# Designing a minibinder against an actinomycete oxidase-domain protein

The target was a pyridoxamine 5'-phosphate oxidase N-terminal domain-containing protein from unclassified Actinomycetes, possibly represented here by a single domain. Its binding site combined strands with neighbouring loops and helices. All structures and binding outcomes below were computed, and none was measured experimentally.

Target sequence: MTSIPTIERPGFAQGYQTEGLPDFDPTPWPEALARMNQTLNCWVATTRADGRPHSTPVWGLMMNDTFIFSTSPESVKARNLQRDGRCLVQMQVEEDVFLLEGVATPADPALVASPAFLDLYEAKYQYRPAPEDMVGSGWVVTPITILAWNEKSMLESQTRYRF

Starting binder, 91 residues: GVSAEDLAYFDRVLDDLRDGKISKEEALEAVKDRPDLRDGIRYFLAMVFDVEPDEGVGRFARQFENDPDFREAFQEILGRHPLDSAFLRRR

The two are predicted to dock like this:
């Protein structure tokens, strides 16, 4: 069962101090989800053992209010996530930016082999993975917060989705 | 644009990498004089292996997102390979 996140206007960063801010105009959560799923190249930032960041593209999608992707279990990003599941997923399409801060855990094989997941993946990427190729390589990122904005209307659109 | 000959060569380079016939370094060498293919191999290596991204990864990703003909040309090939864990078990 999924829950609707709290939608709120983020606080000011120094240098953005203006009187009479424009009205808050957040994207409703269902529209934000749909837009995030239009981002083909998703970037996952993880932390190396020495604290240095690591970021590479992945193919993935939002389902059940989580971000789901696959990578080699022996990749740098997979090894980083095994040690520390905290990560950032950057998704951007046109002027719409989404920064998902979350915690990654290994995906249940039944989830990534499910018709629901595979149908969405195929629709997005025009390729349907074999269920057996997804076993052991899937990750579920459970969001803590998502920061989002449209670059042409930053002050109105900047939004935090808090879980 | 990317020719059908280039796409077939790109697919074959990825197959050879999957089958262990060439190394990651040999795959990059095979496409060094074909800029779109070089950027594509870089993108694939960053996505599937632990190869650090460079500017070619960004160029490919941007073109893939913004150019429908480019995207259509590469989408099926990349889809077949990013999740094929057999690449990883041959190493």
């Amino acid at each position: 069962m999924t829950s609707i996140p709290t939608i709120e206007r983020p606080g000011f960063a120094q240098g953005y101090q203006t009187e009479g801010l424009p009205d808050f105009d957040p994207t409703p959560w269902p529209e934000a989800l749909a837009r995030m799923n239009q981002t083909l190249n998703c970037w996952v930032a993880t932390t190396r053992a020495d604290g240095r960041p690591h970021s590479t593209p992945v193919w993935g999608l939002m389902m059940n209010d989580t971000f789901i992707f696959s990578t080699s279990p022996e990749s740098v990003k997979a090894r980083n996530l095994q040690r520390d599941g905290r990560c950032l997923v950057q998704m951007q399409v046109e002027e719409d930016v989404f920064l998902l801060e979350g915690v990654a855990t290994p995906a249940d094989p039944a989830l990534v082999a499910s018709p629901a997941f595979l149908d969405l993946y195929e629709a997005k990427y025009q390729y349907r993975p074999a269920p057996e190729d997804m076993v052991g390589s899937g990750w579920v990122v459970t969001p803590i917060t998502i920061l989002a904005w449209n670059e042409k209307s930053m002050l109105e659109s900047q939004t935090r989705y808090r879980f | 644009g990317v020719s059908a000959e280039d796409l077939a060569y790109f697919d074959r380079v990825l197959d050879d990498l999957r089958d262990g016939k060439i190394s990651k370094e040999e795959a990059l060498e095979a496409v060094k004089d074909r800029p779109d293919l070089r950027d594509g191999i870089r993108y694939f290596l960053a996505m599937v292996f632990d190869v650090e991204p460079d500017e070619g990864v960004g160029r490919f990703a941007r073109q893939f997102e913004n150019d429908p003909d480019f995207r259509e040309a590469f989408q099926e090939i990349l889809g077949r390979h990013p999740l094929d864990s057999a690449f990883l078990r041959r190493r």

At the outset, the binder's helices 3 and 4 lay against target residues L40, N41, W43, P57 and W59, while helix 5 extended toward target Y121, Y125 and P129. Each variant was made from, and compared with, the baseline, meaning the best design up to that point.

## The helices surrounding target W59

The predicted affinity of R71Y+Q75D trailed that of the baseline by a wide margin. Binder R71 had rested on target L40, and binder Q75 had lain against target Y125 and Q126 while hydrogen bonding to the backbone of K124 and Y125. Aspartate cannot normally donate such bonds, but the variant had no reliable placement, and neither replacement could be singled out.

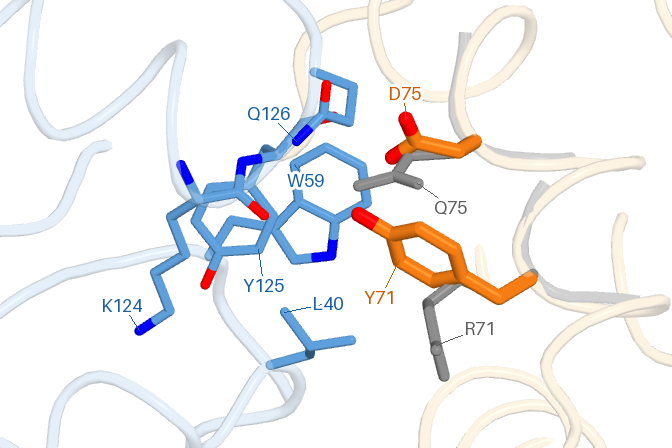
R71Y+Q75D is laid onto the earlier pose near target L40, K124, Y125 and Q126, with old side chains gray, new ones orange and target residues blue. Dashes in these pictures mark polar contacts in a single prediction; a bond that most other predictions lack is treated as absent in the text.

Introducing Y43W+L83Y gave much looser predicted binding, again without a dependable pose. Binder Y43 had hydrogen bonded to target N41 and W59 and pressed against N41 and P57, while binder L83 had met target Y121 and P129. Both side chains grew, and position 43 lost its hydroxyl, so either change might have disturbed the fit.

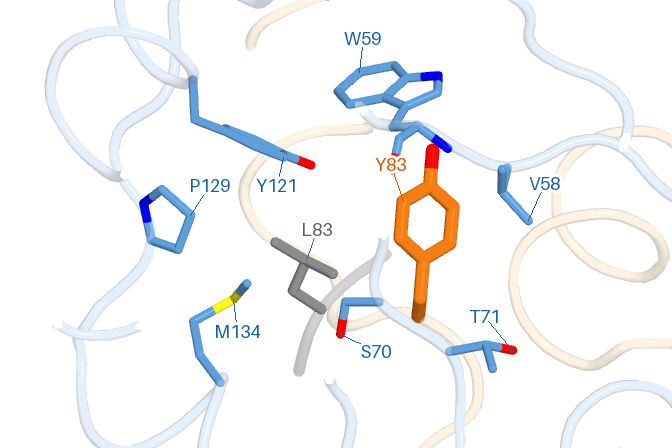
L83Y is laid onto the earlier pose near target S70, Y121, P129 and M134.

The predicted effect of M47I was far weaker binding. Binder M47, in helix 3, had lain across target P57 and W59, with a backbone hydrogen bond to target K77. Isoleucine is also hydrophobic, yet it left the pose uncertain, suggesting that a shorter, β-branched chain could not follow this surface.

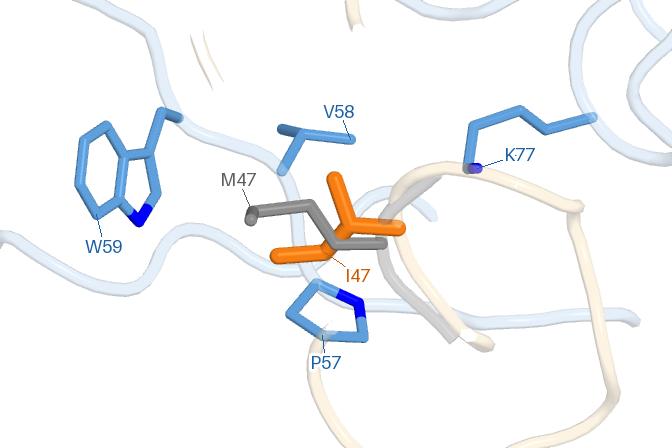
M47I is laid onto the earlier pose beside target P57, V58, W59 and K77.

In predicted binding, the M47S+R80Q variant was impaired, and its position on the target was unresolved. Serine removed most of the nonpolar chain that had covered target P57 and W59, whereas binder R80 had only grazed target Y127. Position 47 was the more plausible cause, although the effects were not separated.

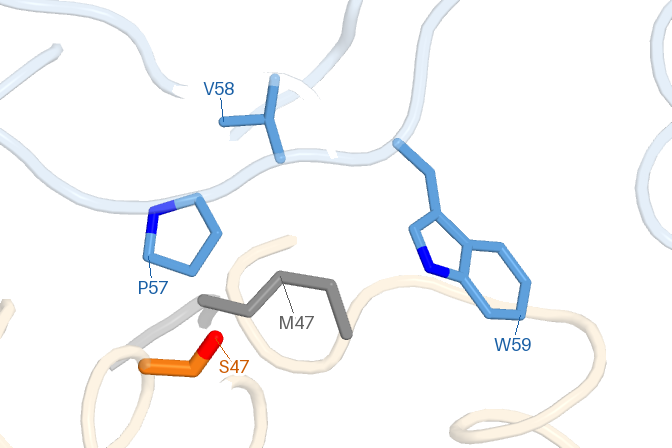
M47S is shown with target P57, V58 and W59.

With F64W in place, the binder was predicted to underperform the baseline greatly. Binder F64, in helix 4, had fitted against target L40 and W59. No convincing complex formed with tryptophan, perhaps because its larger ring system did not fit the space.

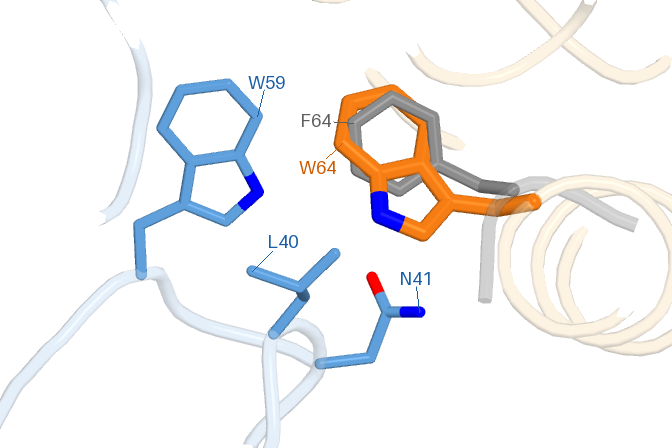
F64W is laid onto the earlier pose near target L40, N41 and W59.

## The far ends of helices 3 and 5

The computed affinity conferred by L83H exceeded that of the baseline, and the replacement was kept. Where leucine had made nonpolar contact with target Y121 and P129, histidine hydrogen bonded to target S70. Binder A46 lost contact with target P57, but a compact ring with polar atoms apparently suited this mixed patch.

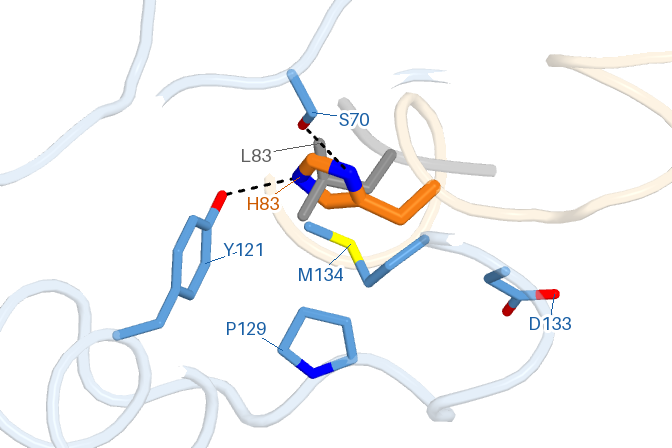
L83H is shown among target S70, Y121, P129, D133 and M134.

Introducing F49Y loosened predicted binding. Binder F49, in helix 3, had merely brushed target S75, V76 and K77, and tyrosine made no lasting contact. The added hydroxyl found no steady target partner, but the contacts did not otherwise explain the decline.

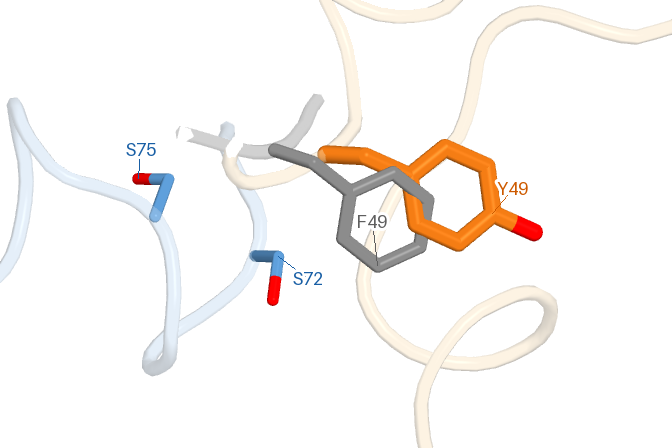
F49Y is shown near target S72 and S75.

The predicted effect of P82I was stronger binding, and this variant became the baseline. Binder P82 had made no consistent contact, whereas isoleucine reached target W59, probably adding useful hydrophobic cover to its ring. Next door, binder H83 exchanged its hydrogen bond to target S70 for contact with Y127, so that bond was evidently dispensable.

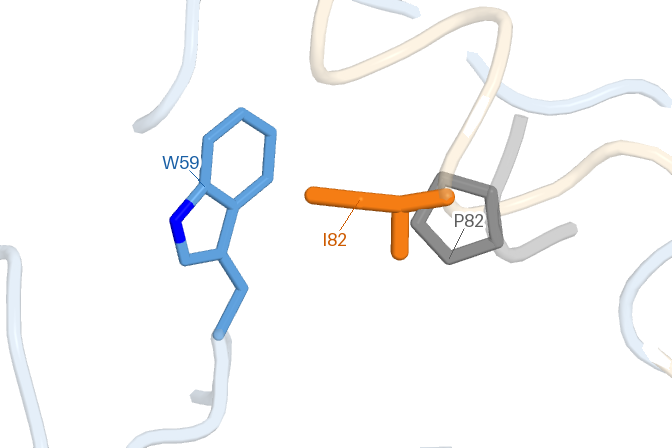
P82I is shown beside target W59.

## The interface from target L40 to Q126

Modelled binding of the P53T+Q75V variant was severely impaired, with no trustworthy pose. Binder P53, in a loop, had sat on target W43 and T56, and binder Q75 on target Y125 and Q126. Threonine may have relaxed the loop, and valine, which forms helices poorly, may have unsettled helix 5. Their contributions could not be distinguished.

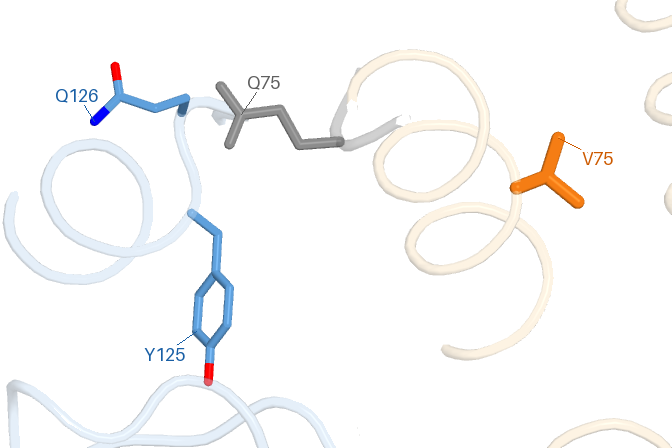
Q75V is laid onto the earlier pose near target Y125 and Q126.

Carrying E65M, the binder underperformed the baseline in the prediction. Binder E65, in helix 4, had touched target T39 and L40 and hydrogen bonded to N41 and to the backbone of L40 and N41. Methionine lay against target L40 and V93 but made none of those bonds, suggesting that this loop favored a polar partner.

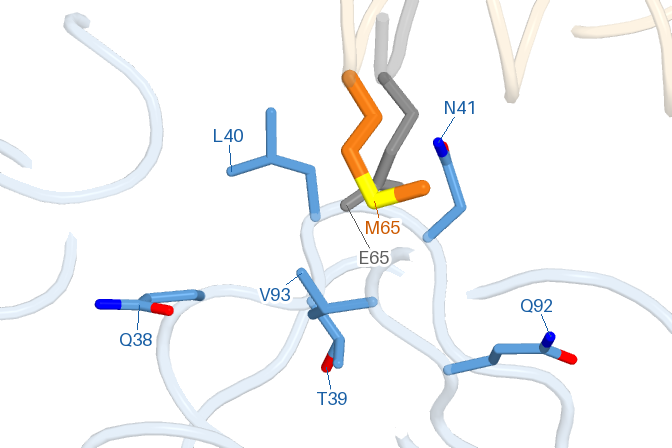
E65M is shown with target Q38, T39, L40, N41, Q92 and V93.

The predicted affinity conferred by M47F trailed that of the baseline. Phenylalanine retained the methionine's contacts with target P57, V58 and W59 and its backbone hydrogen bond to K77, so the contacts offered no explanation. Taken with the isoleucine result, this suggested that a flexible, unbranched chain fitted best.

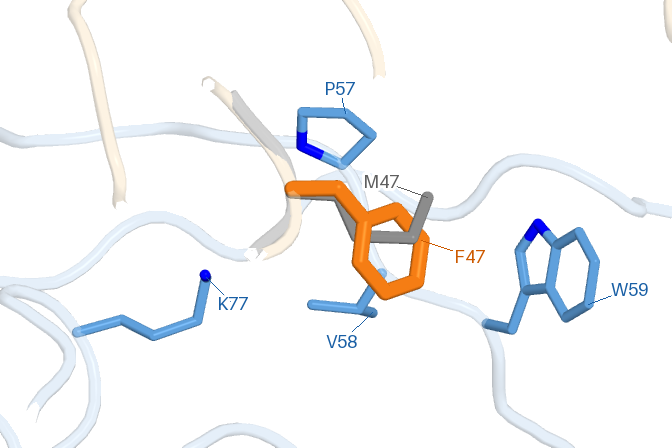
M47F is shown against target P57, V58, W59 and K77.

Introducing R71Y+E76K led to looser modelled binding. Binder Y71 kept the arginine's contact with target L40 and added a hydrogen bond to the backbone of target K124. At binder position 76, a glancing contact shifted from target Y127 to Q126, and binder R80 lost the hold it had by then gained on Y127. The new hydrogen bond was therefore no guarantee of improvement.

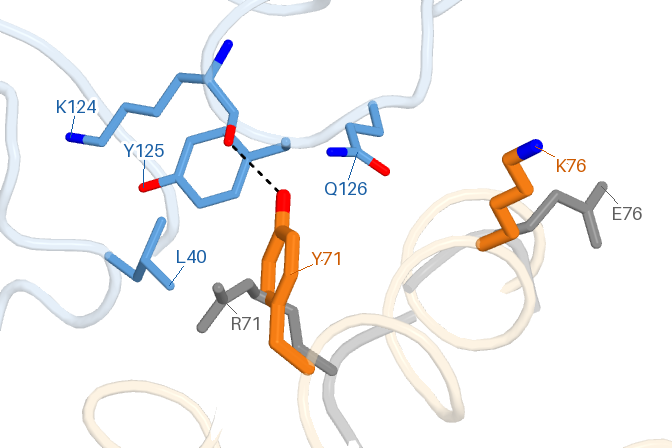
R71Y+E76K is shown near target L40, K124, Y125 and Q126.

## The rim and the central strand

The computed effect of E76K+S85K was stronger binding, and both replacements were carried forward. Binder K76 skimmed target Y127 as the glutamate had, while binder K85, in helix 6, just reached target D133, where serine had made no stable contact. Added positive charge may have complemented target E132 and D133, though neither lysine was tested alone. Binder R80 again lost contact with target Y127, making that loss an unlikely sole cause of the previous result.

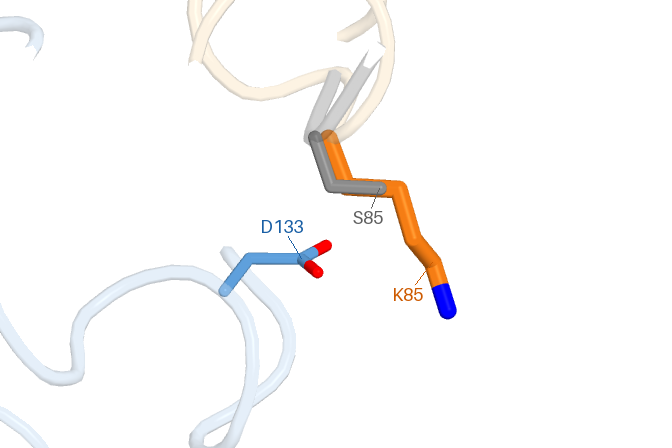
S85K is shown near target D133.

Predicted binding of the E65Q+Q75S variant was improved, making it the new baseline. Binder Q65 hydrogen bonded to the backbone of target Q38 and L40, giving up the glutamate's bonds to N41. An amide can both donate and accept hydrogen bonds, which may suit this loop. Binder S75 only brushed target W59 and Y125 through Y127, where glutamine had rested on Q126.

Elsewhere, binder R80 regained target Y127, binder H83 traded packing against target Y121 for M134, and binder A61 lost its backbone hydrogen bond to target N41. The gain could be credited only to the pair.

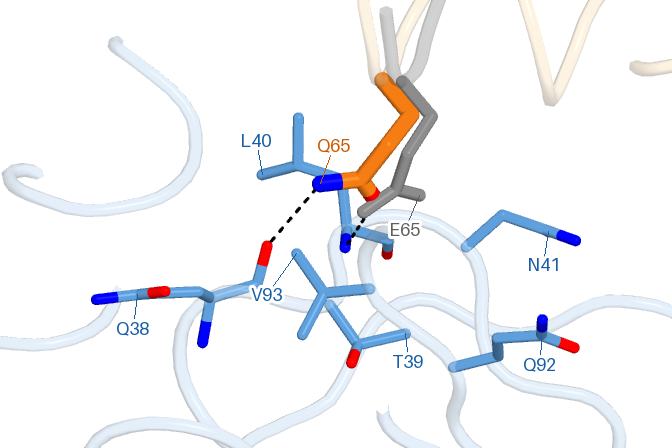
E65Q is shown with target Q38, T39, L40, N41, Q92 and V93.

With M47L+S75V in place, the binder fell far short of the baseline in predicted binding. Neither new side chain held the target, so the methionine's contacts with target P57, V58 and W59 disappeared. Binder D50 gained a hydrogen bond to the backbone of target K77, but binder H83 lost target M134, and binder K85 lost a hydrogen bond to the backbone of target E132. Such scattered changes suggested a displaced binder, for which either replacement could have been responsible.

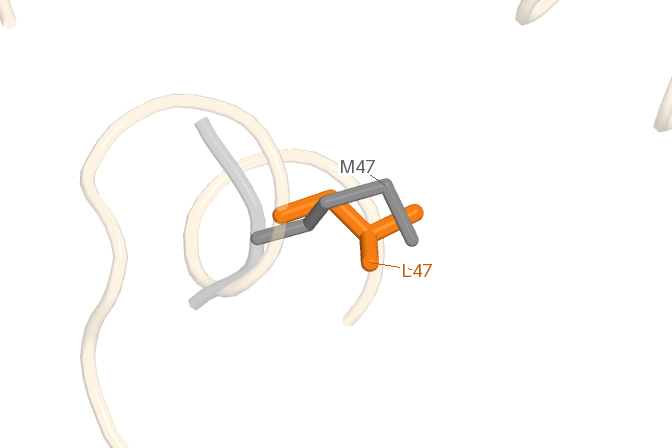
M47L is shown with the old binder laid onto the new pose and no target residue close enough to draw.

## The interface as a whole

The best design combined E65Q+Q75S+E76K+P82I+L83H+S85K. It was predicted to bind far better than the starting design, and its interface was modelled with confidence.

Final binder: GVSAEDLAYFDRVLDDLRDGKISKEEALEAVKDRPDLRDGIRYFLAMVFDVEPDEGVGRFARQFQNDPDFREAFSKILGRHIHDKAFLRRR

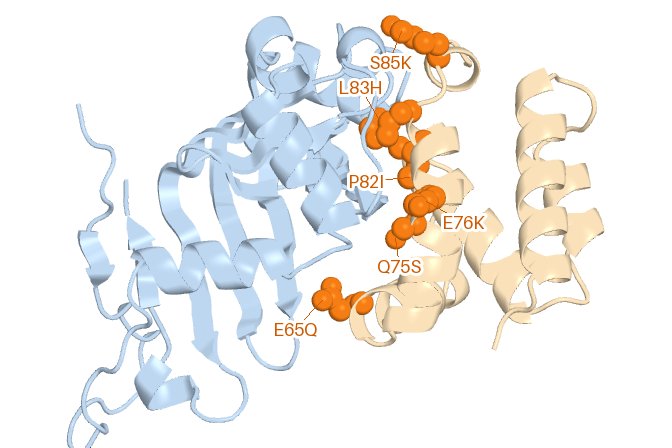
The final complex is shown with the target pale blue, the binder pale orange and the changed side chains as orange spheres.

The predictions favored a hydrophobic centre around target P57 and W59, supplied by flexible methionine at binder position 47, phenylalanine at 64, leucine at 78 and isoleucine at 82. Binder Y43 added hydrogen bonds to target N41 and W59, binder P53 covered target W43, and binder D50 formed a salt bridge with target K77, although these three were never varied alone.

Around that centre, the predictions favored polar side chains: glutamine at binder position 65 for the backbone of target Q38 and L40, and histidine at 83 among target Y121, Y127, P129 and M134. Serine at 75 and lysines at 76 and 85 were also favored, but like Q65 were supported only in pairs.

The predictions argued against isoleucine or phenylalanine at binder position 47, tryptophan at 64, methionine at 65 and tyrosine at 49. Every variant that replaced M47, or carried tyrosine at 71 or valine at 75, also lost ground, though the last two replacements were never isolated.